Side-chain swaps in a nanobody against Cas1

The target was the CRISPR-associated endonuclease Cas1 from Mycoplasmopsis synoviae.

Target sequence: MAKKVVEIKETEYLFFYLNSLIVKKENNKIVLPLSNIDTILISNPYCTISVPLINAIVSNNINLIICNKDFEPNVQLLSIIPNFDTFKT

Starting nanobody, numbered sequentially along the chain: QVQLVESGGGLVQAGGSLRLACIASGRTSSINVMAWFRQAPGKEREFVAAIYWKFGVAYYGESVKGRFTISRDNAKNTVYLQMNRLKPEDTAVYFCAATDRDDIDDFDESDFDFWGQGTQVTVSS

Predicted starting complex, target first:
Amino acid sequence: MAKKVVEIKETEYLFFYLNSLIVKKENNKIVLPLSNIDTILISNPYCTISVPLINAIVSNNINLIICNKDFEPNVQLLSIIPNFDTFKT
Amino acid sequence: QVQLVESGGGLVQAGGSLRLACIASGRTSSINVMAWFRQAPGKEREFVAAIYWKFGVAYYGESVKGRFTISRDNAKNTVYLQMNRLKPEDTAVYFCAATDRDDIDDFDESDFDFWGQGTQVTVSS
């Protein structure tokens, strides 16, 4: 299974449902399984992203990069809490 | 029926850039995804990039990560592949492909119903 880089190029609404990235635009949507994704690049500065999706991106070890209004990489998502290894599951 | 015509191929030195174009004609309103594949001599066709026609969502293969950009111009029924920092390994015939299917998962060549004739890209060292 080859993992892919996904680029979100237009103003869209990004949600999480059933281990998938949901890209919603007007009355249409597409569903992108997170298991197939290595990197998500949000190159449009006017996208909306949900908190559940952000957490799922971290949980799936996906690299998230967000551009500024000049379409330059500006933000990279990094986990603040290293892990839950203290539970020793 | 959809017809696809590629252009923009050629010879370029390593580190250089090329921009491919693919113009779609015919029943283009049903297109869901357009893609670029490539085939080097003696190798199987390899996925390069795809874009959802009605969404600004693009996919890239790992071998072109950070170097290639796919874009679309709906008014011209055209998809572009901007290829930067080209390497000799990028030498191949590049094919434009399209599908109206909404159930594609891996972007295999079998997922695409319409194909162009291909354009040669040669990257010299």
């Amino acid at each position: 299974m080859a993992k892919k880089v996904v680029e979100i190029k237009e103003t869209e609404y990004l949600f999480f449902y059933l281990n998938s990235l949901i890209v919603k635009k007007e009355n249409n949507k597409i569903v992108l399984p997170l298991s197939n994704i290595d990197t998500i690049l949000i190159s449009n500065p006017y996208c909306t992203i949900s908190v559940p999706l952000i957490n799922a991106i971290v949980s799936n070890n996906i690299n998230l990069i967000i551009c500024n209004k000049d379409f330059e990489p500006n933000v990279q998502l990094l986990s603040i809490i290293p892990n839950f290894d203290t539970f020793k599951t | 029926q959809v017809q696809l015509v590629e252009s923009g191929g050629g010879l370029v030195q390593a580190g250089g850039s090329l921009r491919l174009a693919c113009i779609a004609s015919g029943r283009t309103s049903s297109i869901n995804v357009m893609a670029w594949f490539r085939q080097a001599p003696g190798k199987e066709r390899e996925f390069v990039a795809a874009i959802y026609w009605k969404f600004g969502v693009a996919y890239y293969g790992e071998s072109v990560k950070g170097r290639f950009t796919i874009s679309r111009d709906n008014a011209k029924n055209t998809v572009y592949l901007q290829m930067n920092r080209l390497k000799p390994e990028d030498t191949a015939v590049y094919f434009c492909a399209a599908t109206d299917r909404d159930d594609i998962d891996d972007f295999d060549e079998s997922d695409f119903d319409f194909w162009g004739q291909g354009t040669q890209v040669t990257v010299s060292s």

All structures and binding outcomes here were computational predictions, and none was measured.

1. The first variant carried F55I in the binder's CDR2, where the phenylalanine had rested against target V23, K25, N28, K29 and I30. Introducing F55I increased the predicted affinity, and this variant became the incumbent, the best design so far. I55 gave up target K29 but reached E12 and K24, suggesting that a compact, branched side chain fitted here better than a flat ring.

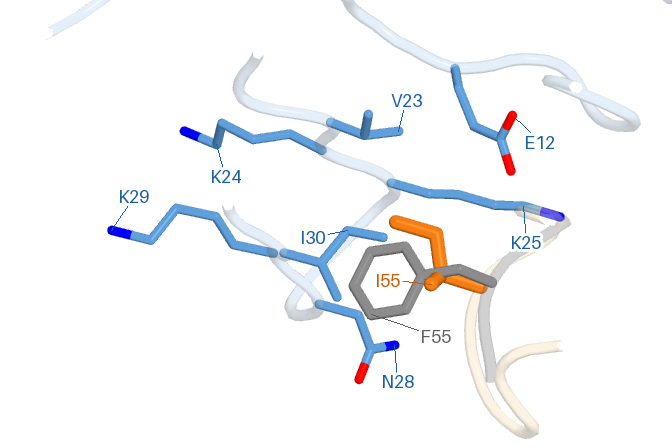
F55I near target E12, V23, K24, K25, N28 and I30, with the old side chain gray, the new one orange and target residues blue. Here and below, any dashes link polar atoms that lie close in one sampled model; a bond that most other predictions lack is treated as absent in the text.

2. Y59F in CDR2 was paired with D100T in CDR3. Y59 had lain against target K4, V6 and L32, while D100 had no lasting contact. The variant was predicted to bind more strongly, and both swaps were kept. F59 retained the same partners and T100 stayed off the target, so the contacts did not explain the gain.

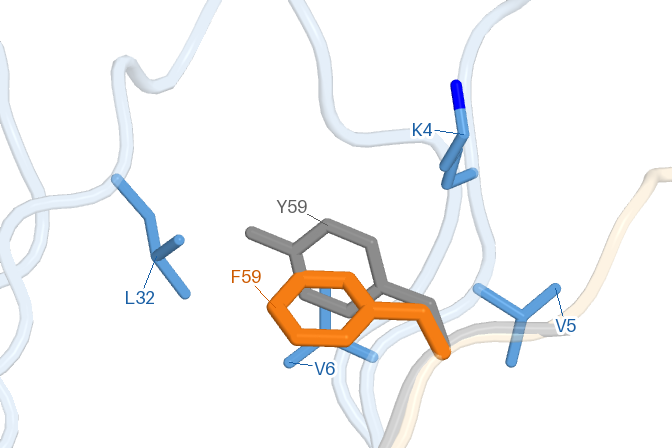
Y59F beside target K4, V5, V6 and L32.

3. D106E lengthened a CDR3 aspartate that had touched target M1. Per the model, binding moved neither up nor down, and the incumbent stood. E106 hydrogen-bonded through a backbone contact to target K4 and also to N36, which binder D105 now reached too. These exposed bonds may merely have replaced bonds to water.

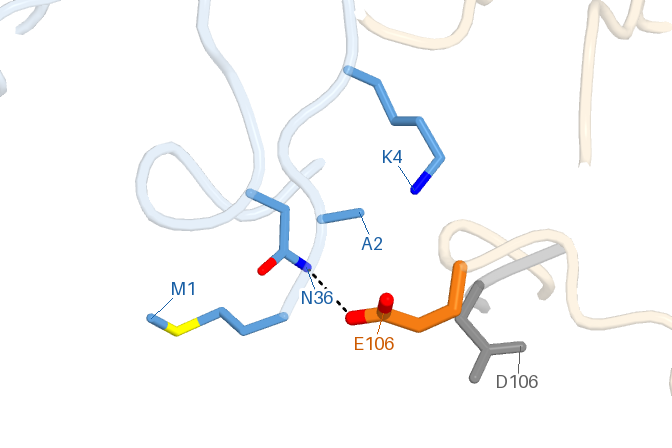
D106E with target M1, A2, K4 and N36.

4. I55V was combined with the reversion F59Y. I55 had spanned target E12, V23, K24, K25 and N28, and F59 had met K4, V6 and L32. The sequence containing both was predicted to bind far more loosely and was dropped. V55 touched only target N28 and I30, while Y59 kept the same neighbors. Valine was plausibly too short, though the restored hydroxyl could also have cost something.

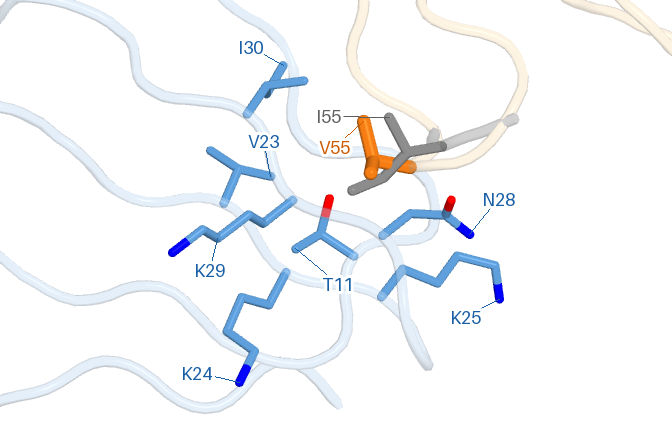
I55V among target V23, K24, K25, N28 and I30.

5. F107R replaced a CDR3 ring that had leaned on target K4. Introducing it decreased the predicted affinity, so F107 stayed. R107 still met K4 and hydrogen-bonded to the backbone of target A2, but binder F47 and Y60 lost their packing against target K4 and V5, respectively. A positive charge probably sat poorly beside this lysine-rich terminus.

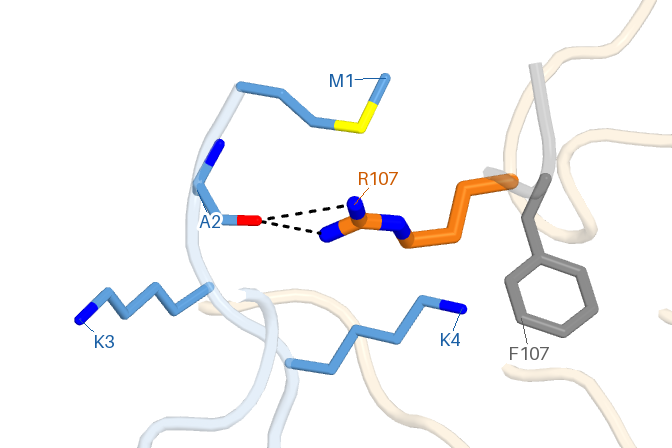
F107R near target M1, A2, K3 and K4.

6. K54S and G56F both fell in CDR2. K54 had grazed target N28, while the backbone of G56 had hydrogen-bonded to K9, E10 and E12. The variant was expected to bind much less strongly and was set aside. S54 gained a backbone hydrogen bond with target N28. F56 pressed against target K9 and E10 but kept only the bond to K9, suggesting that the ring obstructed a close backbone approach.

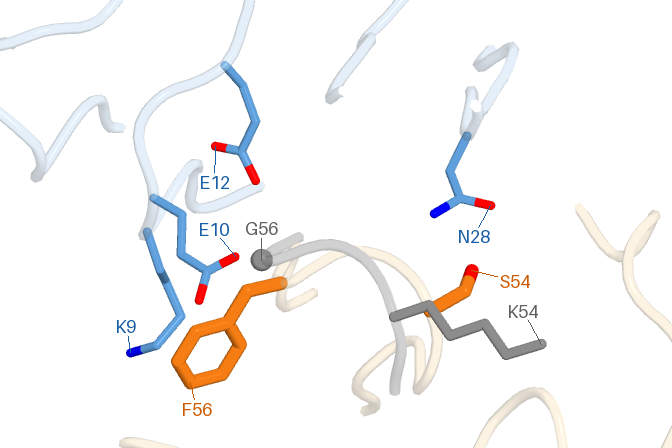
G56F and K54S with target K9, E10, E12 and N28.

7. G56D, F59Y and D102E were tried together. G56 had bonded to target K9, E10 and E12, F59 had touched K4, V6 and L32, and D102 in CDR3 had no regular partner. Modelled binding moved sharply downward, and the incumbent held. D56 formed a salt bridge with target K9, but lost the E12 bond and sat near the like-charged E10. Y59 and E102 changed no contacts of their own. Crowding and repulsion at position 56 were plausible causes, though neither was separated from the other swaps.

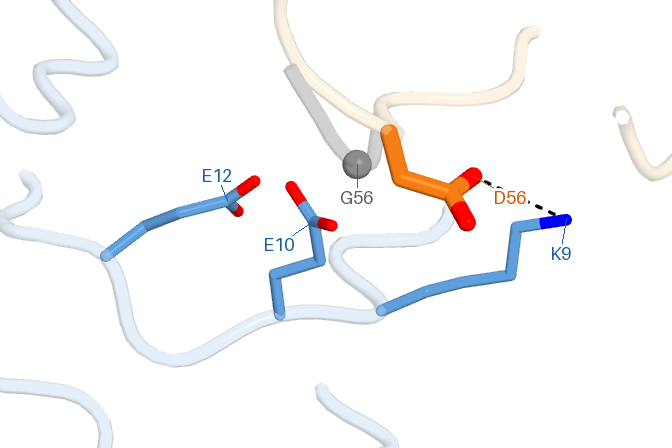
G56D beside target K9, E10 and E12.

8. I51Q altered a CDR2 residue that had rested on target K9. The sequence containing it was predicted to bind with essentially unchanged tightness and was not adopted. Q51 hydrogen-bonded to K9, apparently an even trade for the nonpolar contact.

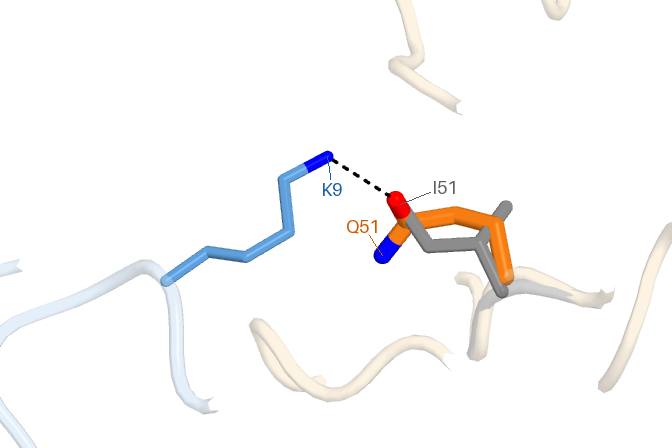
I51Q next to target K9.

9. The next variant combined Y52F, I55L and F107R. Binder Y52 had touched target I30, I55 the patch of E12, V23, K24, K25 and N28, and F107 target K4. Introducing the three decreased the predicted affinity, and none was kept. F52 still met I30, but L55 shifted toward target K29 and I30, leaving E12, V23 and K24. R107 only brushed target K4. Since F107R had been unfavorable alone, the leucine's share was uncertain.

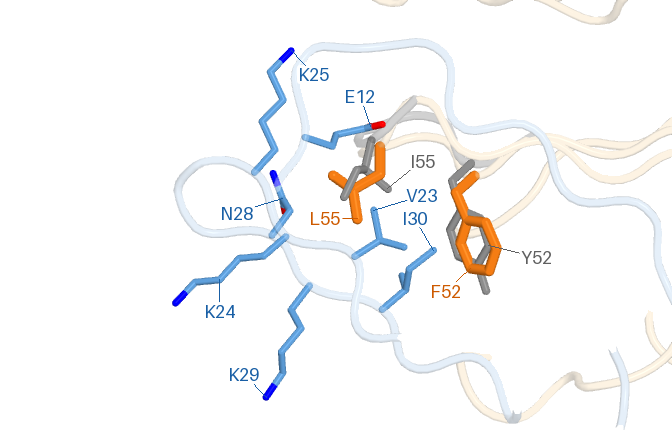
I55L and Y52F with target E12, V23, K24, K25, N28, K29 and I30.

10. I55W replaced the isoleucine lying across target E12, V23, K24, K25 and N28. The variant was predicted to bind less strongly, so I55 remained. W55 touched only target N28 and I30, and binder G56 lost its bonds to target E10 and E12. The bulky indole seemed to displace the loop.

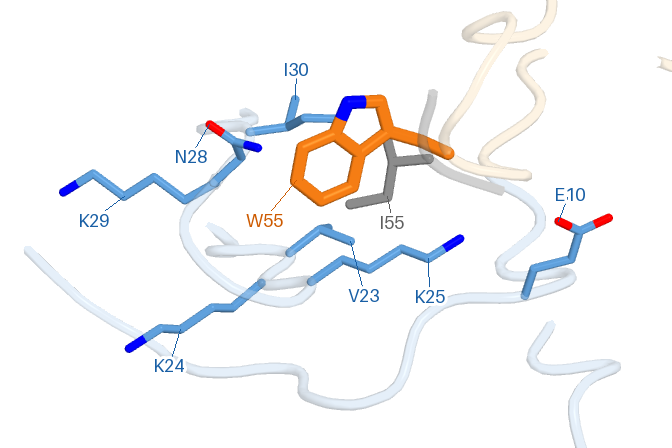
I55W near target E10, V23, K24, K25, N28 and I30.

11. A58I in CDR2 accompanied D105L in CDR3. A58 had paired backbone to backbone with target E7, and D105 had no persistent contact. Per the model, binding moved downward, and both swaps were discarded. I58 kept the pairing and added packing against target E7 and K9, while L105 reached L32 and P33. However, binder G56 lost its backbone bond with target K9, perhaps a cost that the added packing could not repay.

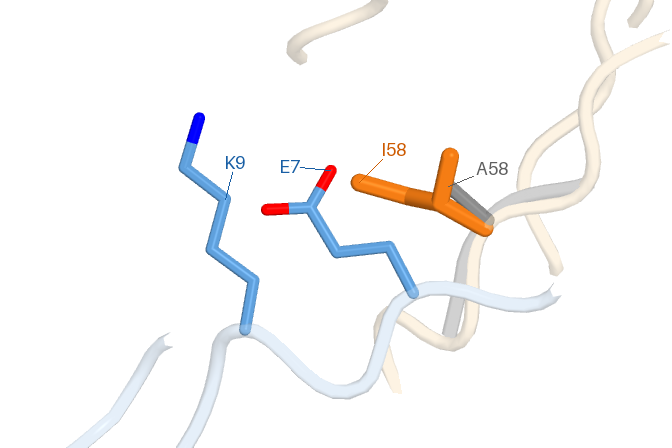
A58I beside target E7 and K9.

12. I51E, K54S and A58M were made together. The old residues had, respectively, touched target K9, skimmed N28 and paired with the E7 backbone. The sequence was predicted to bind about as tightly as the incumbent, which stayed. E51 left the target, S54 made only glancing contact, and M58 lay against target E7 and K9. Binder I55 lost some packing, but it and G56 gained backbone bonds with target T11 and E10, respectively. Gains and losses may have cancelled.

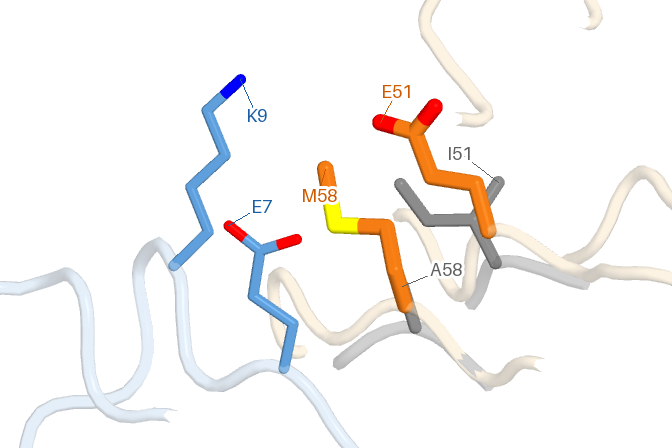
A58M and I51E with target E7 and K9.

13. V57I and A58F enlarged adjacent CDR2 residues. V57 had nestled against target I8, V23 and I30, and A58 had bonded to the E7 backbone. Introducing the pair decreased the predicted affinity, and it was dropped. I57 added target V6 and F58 met K9, but binder I51 lost target K9 and I55 lost E12 and V23. The extra bulk may have pushed these neighbors away.

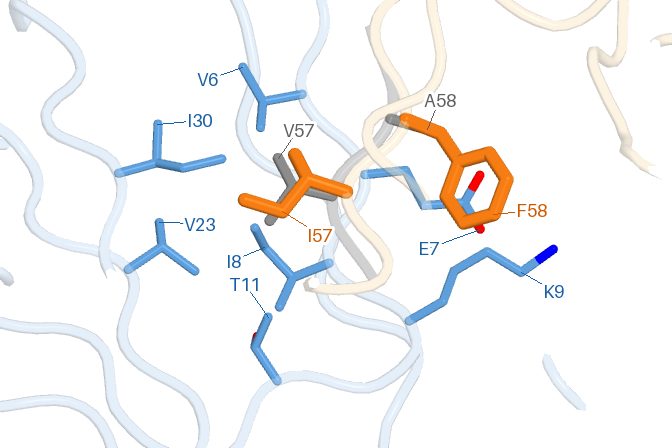
V57I and A58F among target V6, E7, I8, K9, V23 and I30.

14. G56Q was joined by D105G and D106N. G56 had bonded to target K9, E10 and E12, D105 had no stable partner, and D106 had touched M1. The variant was expected to bind less strongly and was not retained. Q56 bonded to target K9 and E10 but not E12, and binder R72 lost its salt bridge with E10. G105 grazed target N36, and N106 stayed on M1. A side chain at position 56 again seemed disruptive, although the CDR3 swaps could have contributed.

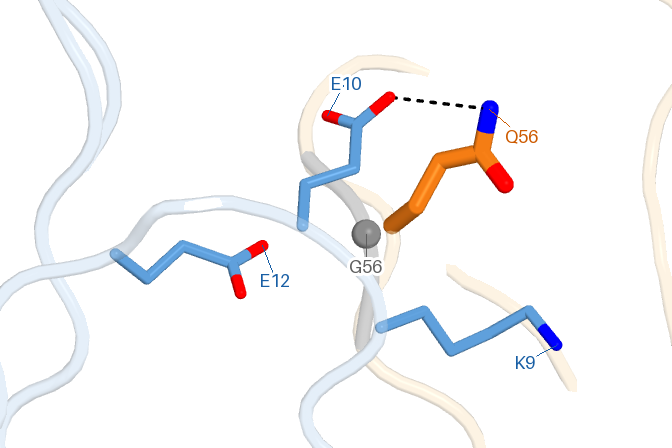
G56Q beside target K9, E10 and E12.

15. K54D, F59L and D105E came as a set. K54 had brushed target N28, F59 had covered K4, V6 and L32, and D105 had no consistent contact. Modelled binding moved upward, making this the incumbent. D54 formed a backbone hydrogen bond with target N28, and L59 kept K4 and V6. E105 met target P33 and made a backbone bond with N36. Binder D106 now bonded to target K4 and N36, and F107 took over L32, although V57 lost target I8. Closer seating of CDR3 might have explained the gain.

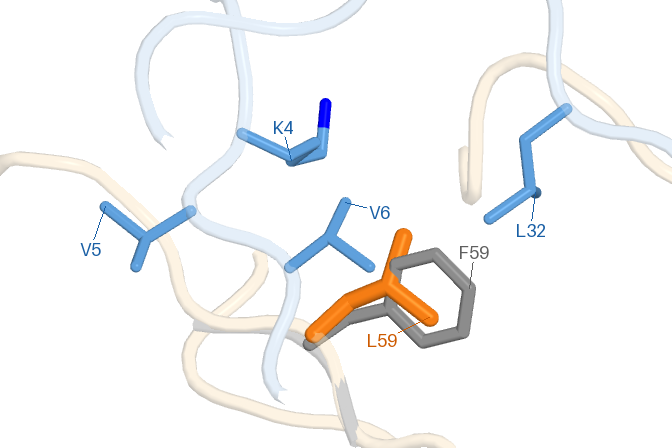
F59L with target K4, V5, V6 and L32.

16. D54K reverted the residue that had hydrogen-bonded with target N28. The sequence was predicted to bind with about the same tightness, so the incumbent kept D54. K54 only skimmed N28. That bond apparently mattered little, which pointed to F59L, D105E or both as the source of the preceding gain.

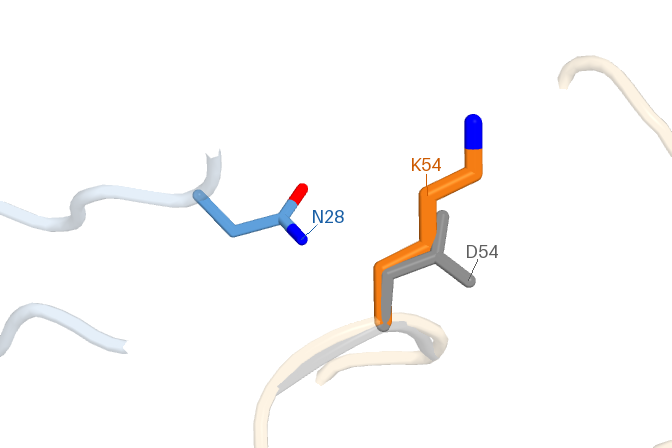
D54K near target N28.

The best design overall was variant 15, carrying K54D, F55I, Y59L, D100T and D105E. It was predicted to bind far more strongly than the starting nanobody, with a confidently modelled interface.

Final sequence: QVQLVESGGGLVQAGGSLRLACIASGRTSSINVMAWFRQAPGKEREFVAAIYWDIGVALYGESVKGRFTISRDNAKNTVYLQMNRLKPEDTAVYFCAATTRDDIEDFDESDFDFWGQGTQVTVSS

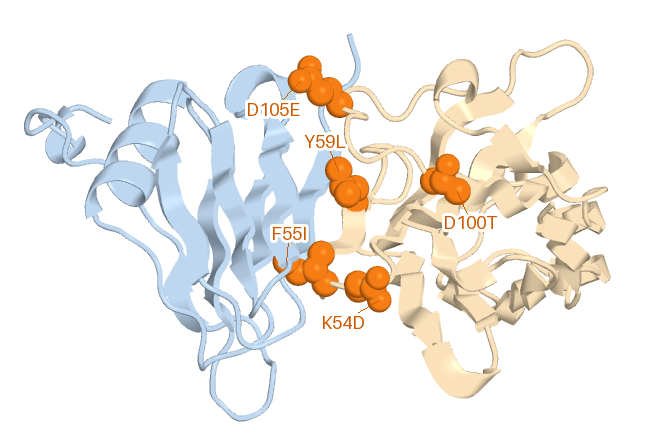
The whole final complex, with the target pale blue, the binder pale orange and side chains that differ from the start as orange spheres.

The predictions favored a binder whose G56, A58 and Y60 paired backbone to backbone with target K9, E7 and V5. Framework residues K65 and R72 flanked this pairing with salt bridges to target D38 and E10. Isoleucine suited binder position 55, against target V23 to K25, and moderately sized nonpolar residues served at 57, on target V23 and I30, and at 59, on K4 and V6. In CDR3, the favored design placed acidic residues at 105 and 106 near target N36, and phenylalanine at 107 on L32. Binder positions 51 and 54 were tolerant.

The predictions argued against aromatic rings at binder position 55 and arginine at 107. Less certainly, because those swaps never came alone, they also disfavored valine or leucine at 55, any side chain at 56, tyrosine at 59, and branched or aromatic bulk at 58. Added contacts brought no predicted benefit where the CDR2 backbone lost its close fit.